# A nanobody against an archaeal DtxR-type domain

The starting design was a 116-residue nanobody with no clearly defined position on its target, an archaeal HTH DtxR-type domain-containing protein. Nothing was measured in a laboratory: all structures are models, and every effect was judged from the computed interface.

Target sequence: MKKETSRLEDYLEAIYRLSHDKGYASTVDLSDMLQVKPPTVSTMVGNLAKKGYLVHEPYRGMKLTEKGEKVARSVISRHGIISEFLSLIGVEEVTAHQDTEGIEHYIQPITVHKIAKLVEFLRKNPKQMKAIRDYIEG

Starting nanobody: QVQLVESGGGLVQPGGRLRLSCAASGFLFGIYGMQWYRQSPGTERELVAAITPLFGVTDYGDSVKGRFTISRDNAKTTVYLEMNSLKPEDTATYYCSARGRIFEYWGRGTQVTVSS

Structure prediction before any mutation:
């Protein structure tokens, strides 16, 4: 079950990606990427602008504000950290992706931060990582 | 825009080796997990190998463990599949895919045929 903030997060991530790929984001691009009809995209973009996540640039579409970029990077980072943790402990790719989708909207930032630190430690310490994997598989 | 282009497929004898490449463009490669899938006629597509974007954690299908190796080069935005000790059962179309939080992209595939 997705929260309303999950939908907002999808838009911000898509705008972030388009901005890095093309230098700008348009309603047409968002409609295509998110598989949502243009009027619905326009409504959401308007709401995001009111909330300070993006601005309209005349004749160039839309651009994320600093606030919007922070959310987009956070969403991307959160998903990546949870997914990498599950893969690290031996959860196969498809299951790890599905479980990340189920977890990411309910996990608190502090928990994600702790997981990130653990994964970073294990990546830098191959002997400890091998010992953990051997025990889990064992 | 988004492109995943597989190459390196072909005809090879049992016990042989091949190296597949997947050149990627048009997306933020460094935040996507990369996978190789394969499919033979009349079967469902199956995962061959996967590699995570941040720490390079790999996963393999049971039938290819120990024989295949996935790797990625973020500077070249390319993912590889080294295939050793090839068997007739490895004959399939091999697809490169990229999976992020929202978006998933697929290549058109490259044929690998293992026969004597």

Residues are numbered sequentially along each chain, not by an antibody scheme. Each step altered the reference, meaning the best design so far, and substitutions always refer to the nanobody.

## The three CDR loops

The first step paired L54F in CDR2 with G100A in CDR3, and predicted binding was reduced. One added an aromatic ring and the other restricted a flexible backbone, but neither design docked reliably, so no contact explained the decline.

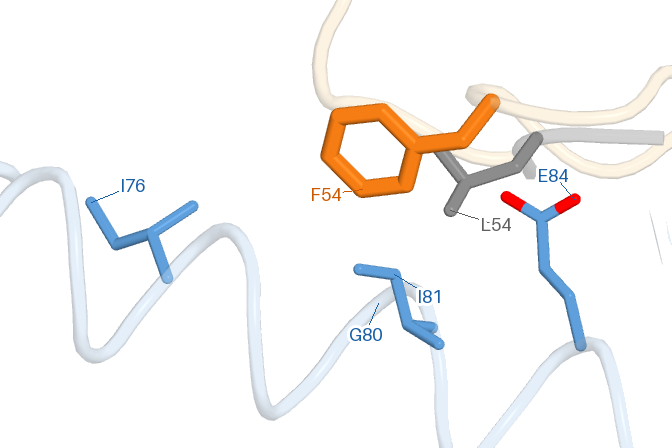
L54F near target I76, G80, I81 and E84, with the old side chain gray, the new one orange and target residues blue. Dashes in these pictures mark polar contacts in a single prediction; the text counts only contacts that most of the models share.

F27I in CDR1, together with R101T in CDR3, also reduced predicted binding. A ring and a positive charge gave way to β-branched side chains, and the placement remained uncertain.

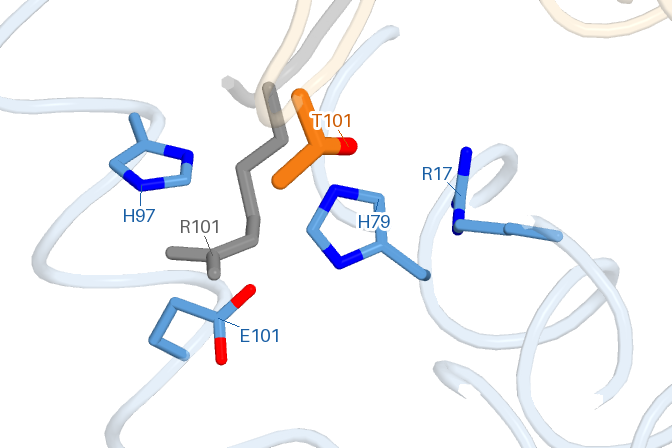
R101T with target R17, H79, H97 and E101, the old binder laid onto the new pose.

With L54E and Y105Q, in CDR2 and CDR3, predicted binding was again reduced. Both made their loops more polar, but there was no dependable pose in which to examine the cost.

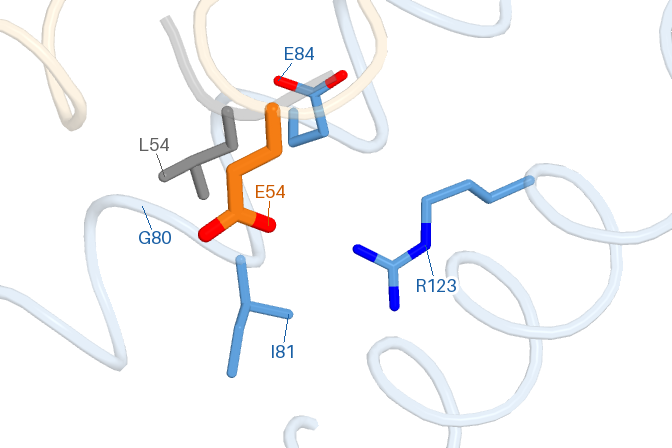
L54E near target G80, I81, E84 and R123.

Next came Y32R in CDR1 and R99N in CDR3, which reduced predicted binding. Moving a positive charge between the loops left the docking unresolved, and the starting design remained the reference.

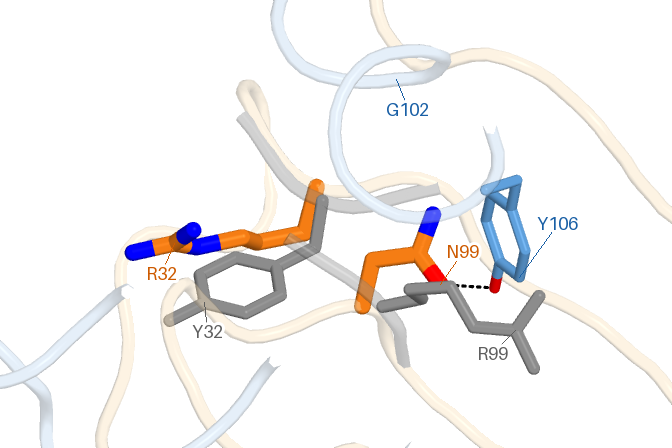
R99N and Y32R with target G102 and Y106, the old binder laid onto the new pose.

F27Y in CDR1 and V57I in CDR2 improved predicted binding, and both entered the reference. A defined pose emerged, with Y27 resting against target H20 and making a backbone hydrogen bond with target D21. I57 lay against target S87 and L88, where its extra carbon may have added nonpolar contact, although the two effects could not be separated.

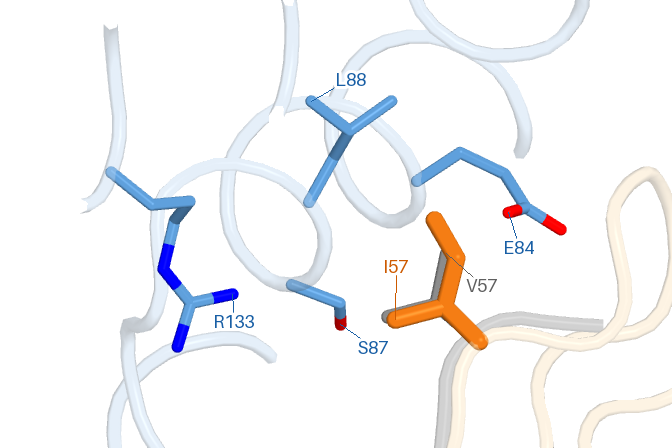
V57I near target E84, S87, L88 and R133.

## CDR2 and the helix bearing target E84

F55I alone left predicted binding essentially unchanged, and the reference kept F55. The phenylalanine had packed against target E84, V119 and R123, with a backbone hydrogen bond to E84. Isoleucine preserved all of this and reached target M129, while framework L47 met target E93. The site apparently accepted a sizeable hydrophobic side chain with or without a ring.

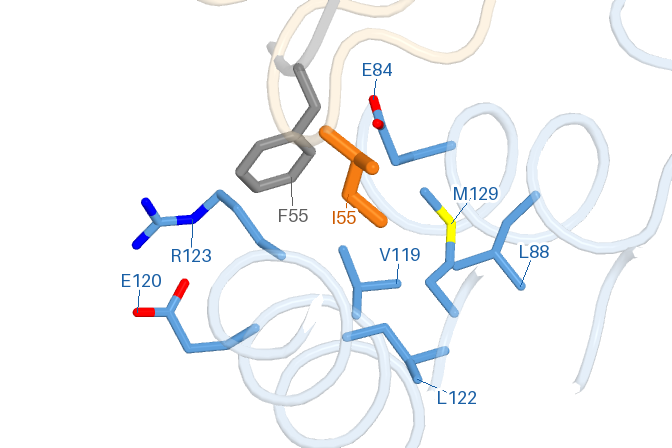
F55I among target E84, L88, V119, R123 and M129.

Combining L28F in CDR1 with F55G greatly reduced predicted binding. L28 had lain against target Y16 and R17, and the variant had no settled position. A ring may have crowded that patch, or glycine may have left the surface around target V119 uncovered.

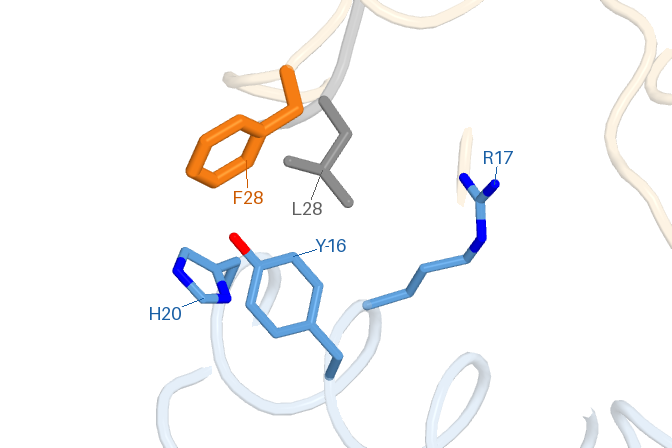
L28F with target Y16, R17 and H20, the variant laid onto the earlier pose.

Predicted binding was also sharply reduced by F55K with I102N in CDR3, and the docking became uncertain. I102 had packed against target D10 and E13. Both substitutions replaced hydrophobic groups with polar ones, and lysine may also have been repelled by target R123.

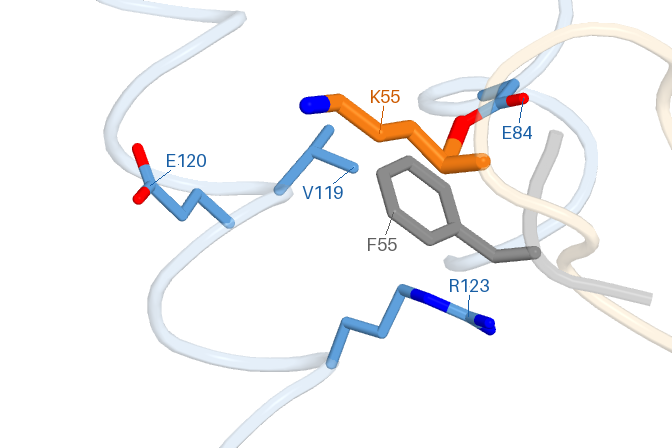
F55K near target E84, V119, E120 and R123.

## CDR3 and the contacts of CDR2

R101E, accompanied by I102N, brought a large reduction in predicted binding and dissolved the pose. R101 had formed salt bridges with target D10, E13 and E104 and packed against target V75 and H79, despite the nearby positive charge of target R78. Glutamate would probably be repelled by that acidic cluster, but I102N may have contributed.

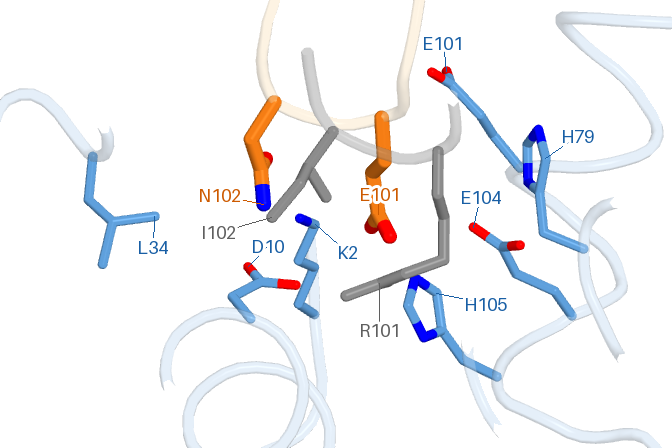
R101E and I102N with target D10, H79, E101 and E104, the variant laid onto the earlier pose.

When L54G was joined with F103L in CDR3, predicted binding was strongly reduced. L54 had touched target E84 and shared a backbone hydrogen bond with it, while F103 had covered target A14, R17, M33 and L34. The variant found no consistent placement, perhaps because of lost packing or a looser CDR2.

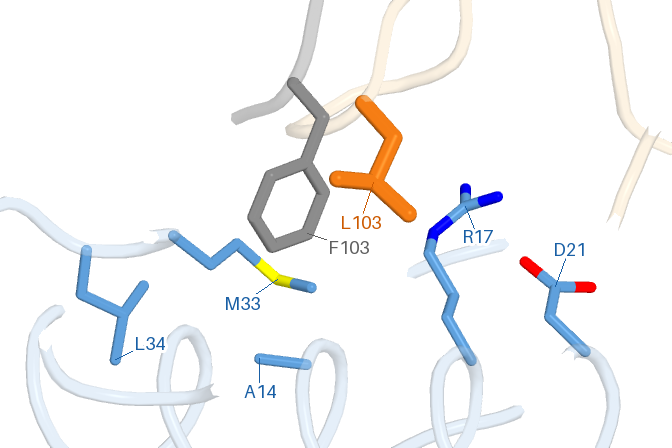
F103L near target A14, R17, M33 and L34.

The CDR3 pair R99W and F103W reduced predicted binding severely, leaving no trustworthy pose. R99 had made a salt bridge with target E93 and leaned on target H97. Tryptophan could not replace that charge pairing, and the bulky indoles may have been hard to accommodate.

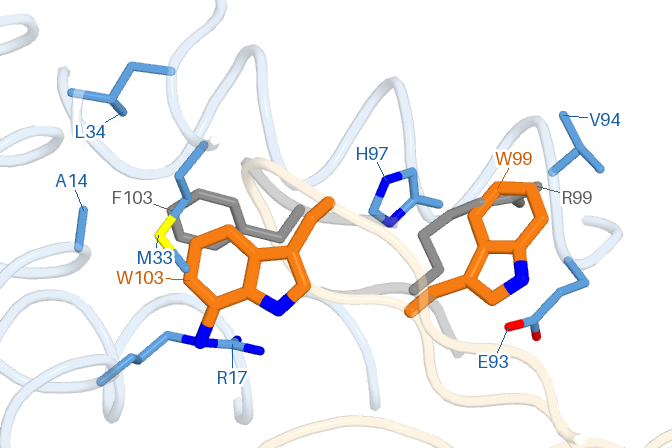
F103W and R99W with target A14, R17, M33, E93 and H97.

Within CDR2, T52A with F55G left predicted binding much reduced and the placement undefined. T52 had packed against and hydrogen-bonded to target E84. Losing its hydroxyl along with the neighbouring ring plausibly stripped the loop of its hold.

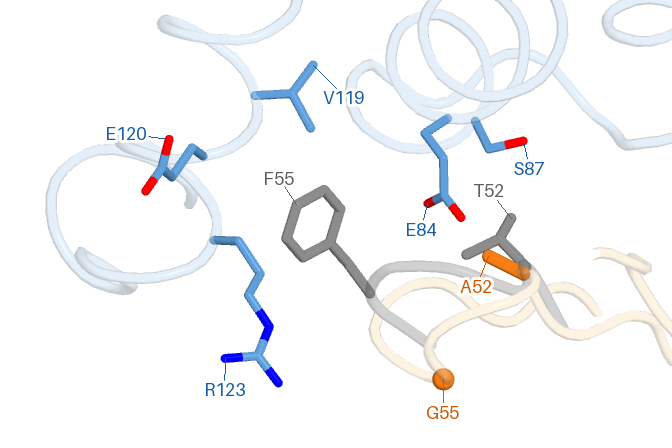
F55G and T52A with target E84, S87, V119 and R123, the variant laid onto the earlier pose.

Y27F and L54N together reduced predicted binding. The variant docked unreliably, so neither the Y27 contacts with target H20 and D21 nor the L54 contact with target E84 could be traced. Either the missing hydroxyl or the polar replacement for leucine could have been responsible.

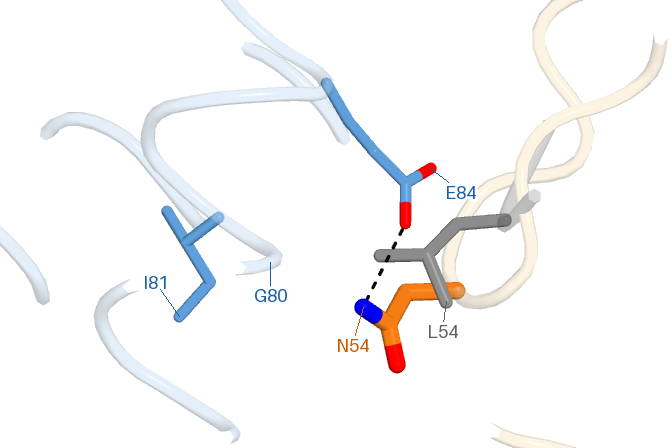
L54N near target G80, I81 and E84.

On its own, F55S reduced predicted binding, and the pose was no longer secure. Here the loss belonged to a single position. Since isoleucine had been tolerated, serine was probably too small and polar to cover target V119 and the aliphatic stretches of target E84 and R123.

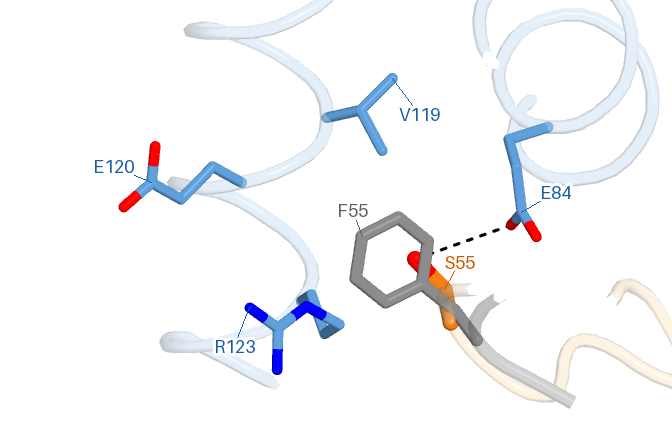
F55S near target E84, V119, E120 and R123.

## The charged patches and neighbouring loop positions

Predicted binding was improved by F103D, which became part of the reference. Aspartate gave up the ring's packing against target A14, R17, M33 and L34 and formed a salt bridge with R17. Elsewhere, nanobody Y27, Q35 and L54 gained contacts with target D21, E93 and G80, respectively. Nanobody D59 lost a hydrogen bond to the backbone of target E93 but also escaped the like charge of target E92. Charge complementarity, which neither leucine nor tryptophan had offered at position 103, seems to have outweighed the lost packing.

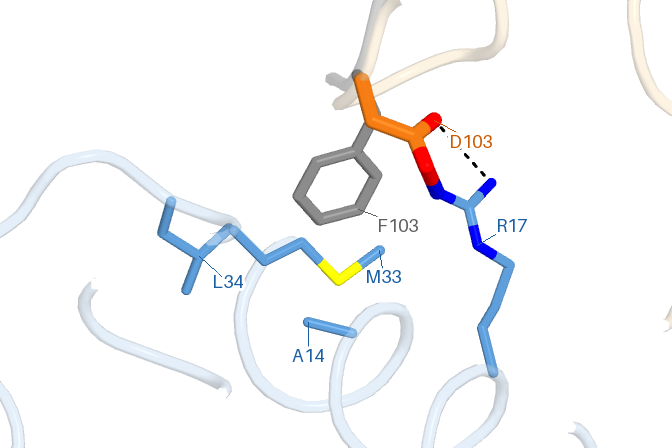
F103D near target A14, R17, M33 and L34.

T52Y in CDR2 and E104R in CDR3 improved predicted binding, and both were retained. Tyrosine traded the threonine's hydrogen bond to target E84 for broader packing across target S83, E84 and S87. Nanobody E104 had lacked a steady partner, whereas arginine formed a salt bridge with target E93.

The pose shifted as well. Y32 gained a hydrogen bond to target E13 and contact with target H79, while L54 moved from packing on target E84 to I81. A50 and F55 lost their packing on target E93 and R123, respectively. Wider coverage and the new charge pair were both plausible sources of the gain.

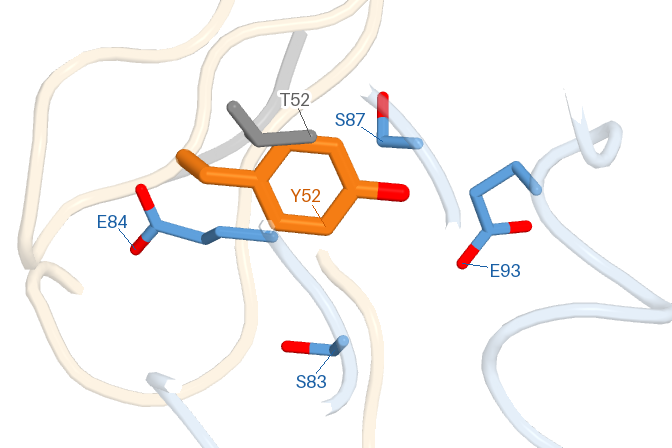
T52Y with target S83, E84, S87 and E93.

Y27F, this time with P53S in CDR2, improved predicted binding, and the pair was kept. Y27 had by then packed against target R17, L18, D21 and M33, with a backbone hydrogen bond to D21. F27 had only a backbone hydrogen bond with target H20. P53 had merely grazed target E84, but S53 made a backbone hydrogen bond with it, perhaps because serine supplies the amide hydrogen that proline lacks.

Nanobody L28 and I31 gained packing on target Y16, and framework Y37 hydrogen-bonded to target E93. Y32 lost its contacts with target E13 and H79, and R101 its packing on target D10. Y27F had now appeared in both a reduction and an improvement, so its own effect remained unknown.

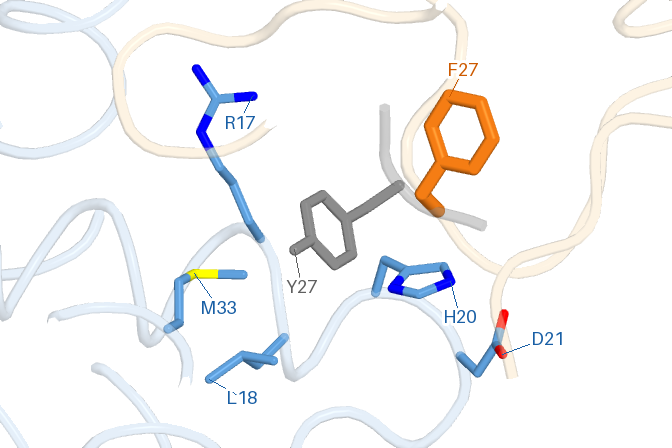
Y27F near target R17, L18, H20, D21 and M33.

## The assembled interface

This last reference was the best design overall, with a well-defined modelled interface and greatly improved predicted binding relative to the start. It carried T52Y, P53S, V57I, F103D and E104R, while position 27 had returned to phenylalanine.

Final nanobody: QVQLVESGGGLVQPGGRLRLSCAASGFLFGIYGMQWYRQSPGTERELVAAIYSLFGITDYGDSVKGRFTISRDNAKTTVYLEMNSLKPEDTATYYCSARGRIDRYWGRGTQVTVSS

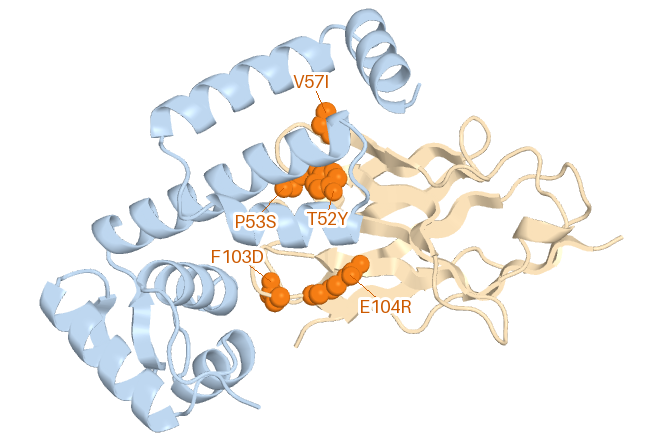
The final complex, with the target pale blue, the nanobody pale orange and side chains differing from the start as orange spheres.

The predictions favor a CDR2 that wraps around target E84, with backbone hydrogen bonds from residues 53 through 57. Around that polar centre, the best model had Y52 across target S83 and S87, L54 against target G80 and I81, and I57 against target L88 and V119. Position 55 appears to need a substantial hydrophobic side chain, such as phenylalanine or isoleucine. In CDR1, nonpolar L28 and I31 covered target Y16, and Y32 hydrogen-bonded to target R17.

In CDR3, the predictions favor matching local charge: arginine at 101 for target D10, E13 and E104, and arginines at 99 and 104 for target E93. They also favor aspartate at 103, although in the final model it touched target M33 and no longer bridged to R17. Beside it, hydrophobic I102 packed against target A14 and M33.

The clearest thing to avoid is a small polar residue at 55. Replacing L54, making 102 polar, or removing the positive charge at 99 or 101 also accompanied reduced predicted binding, but only in paired substitutions, so those cautions are less certain.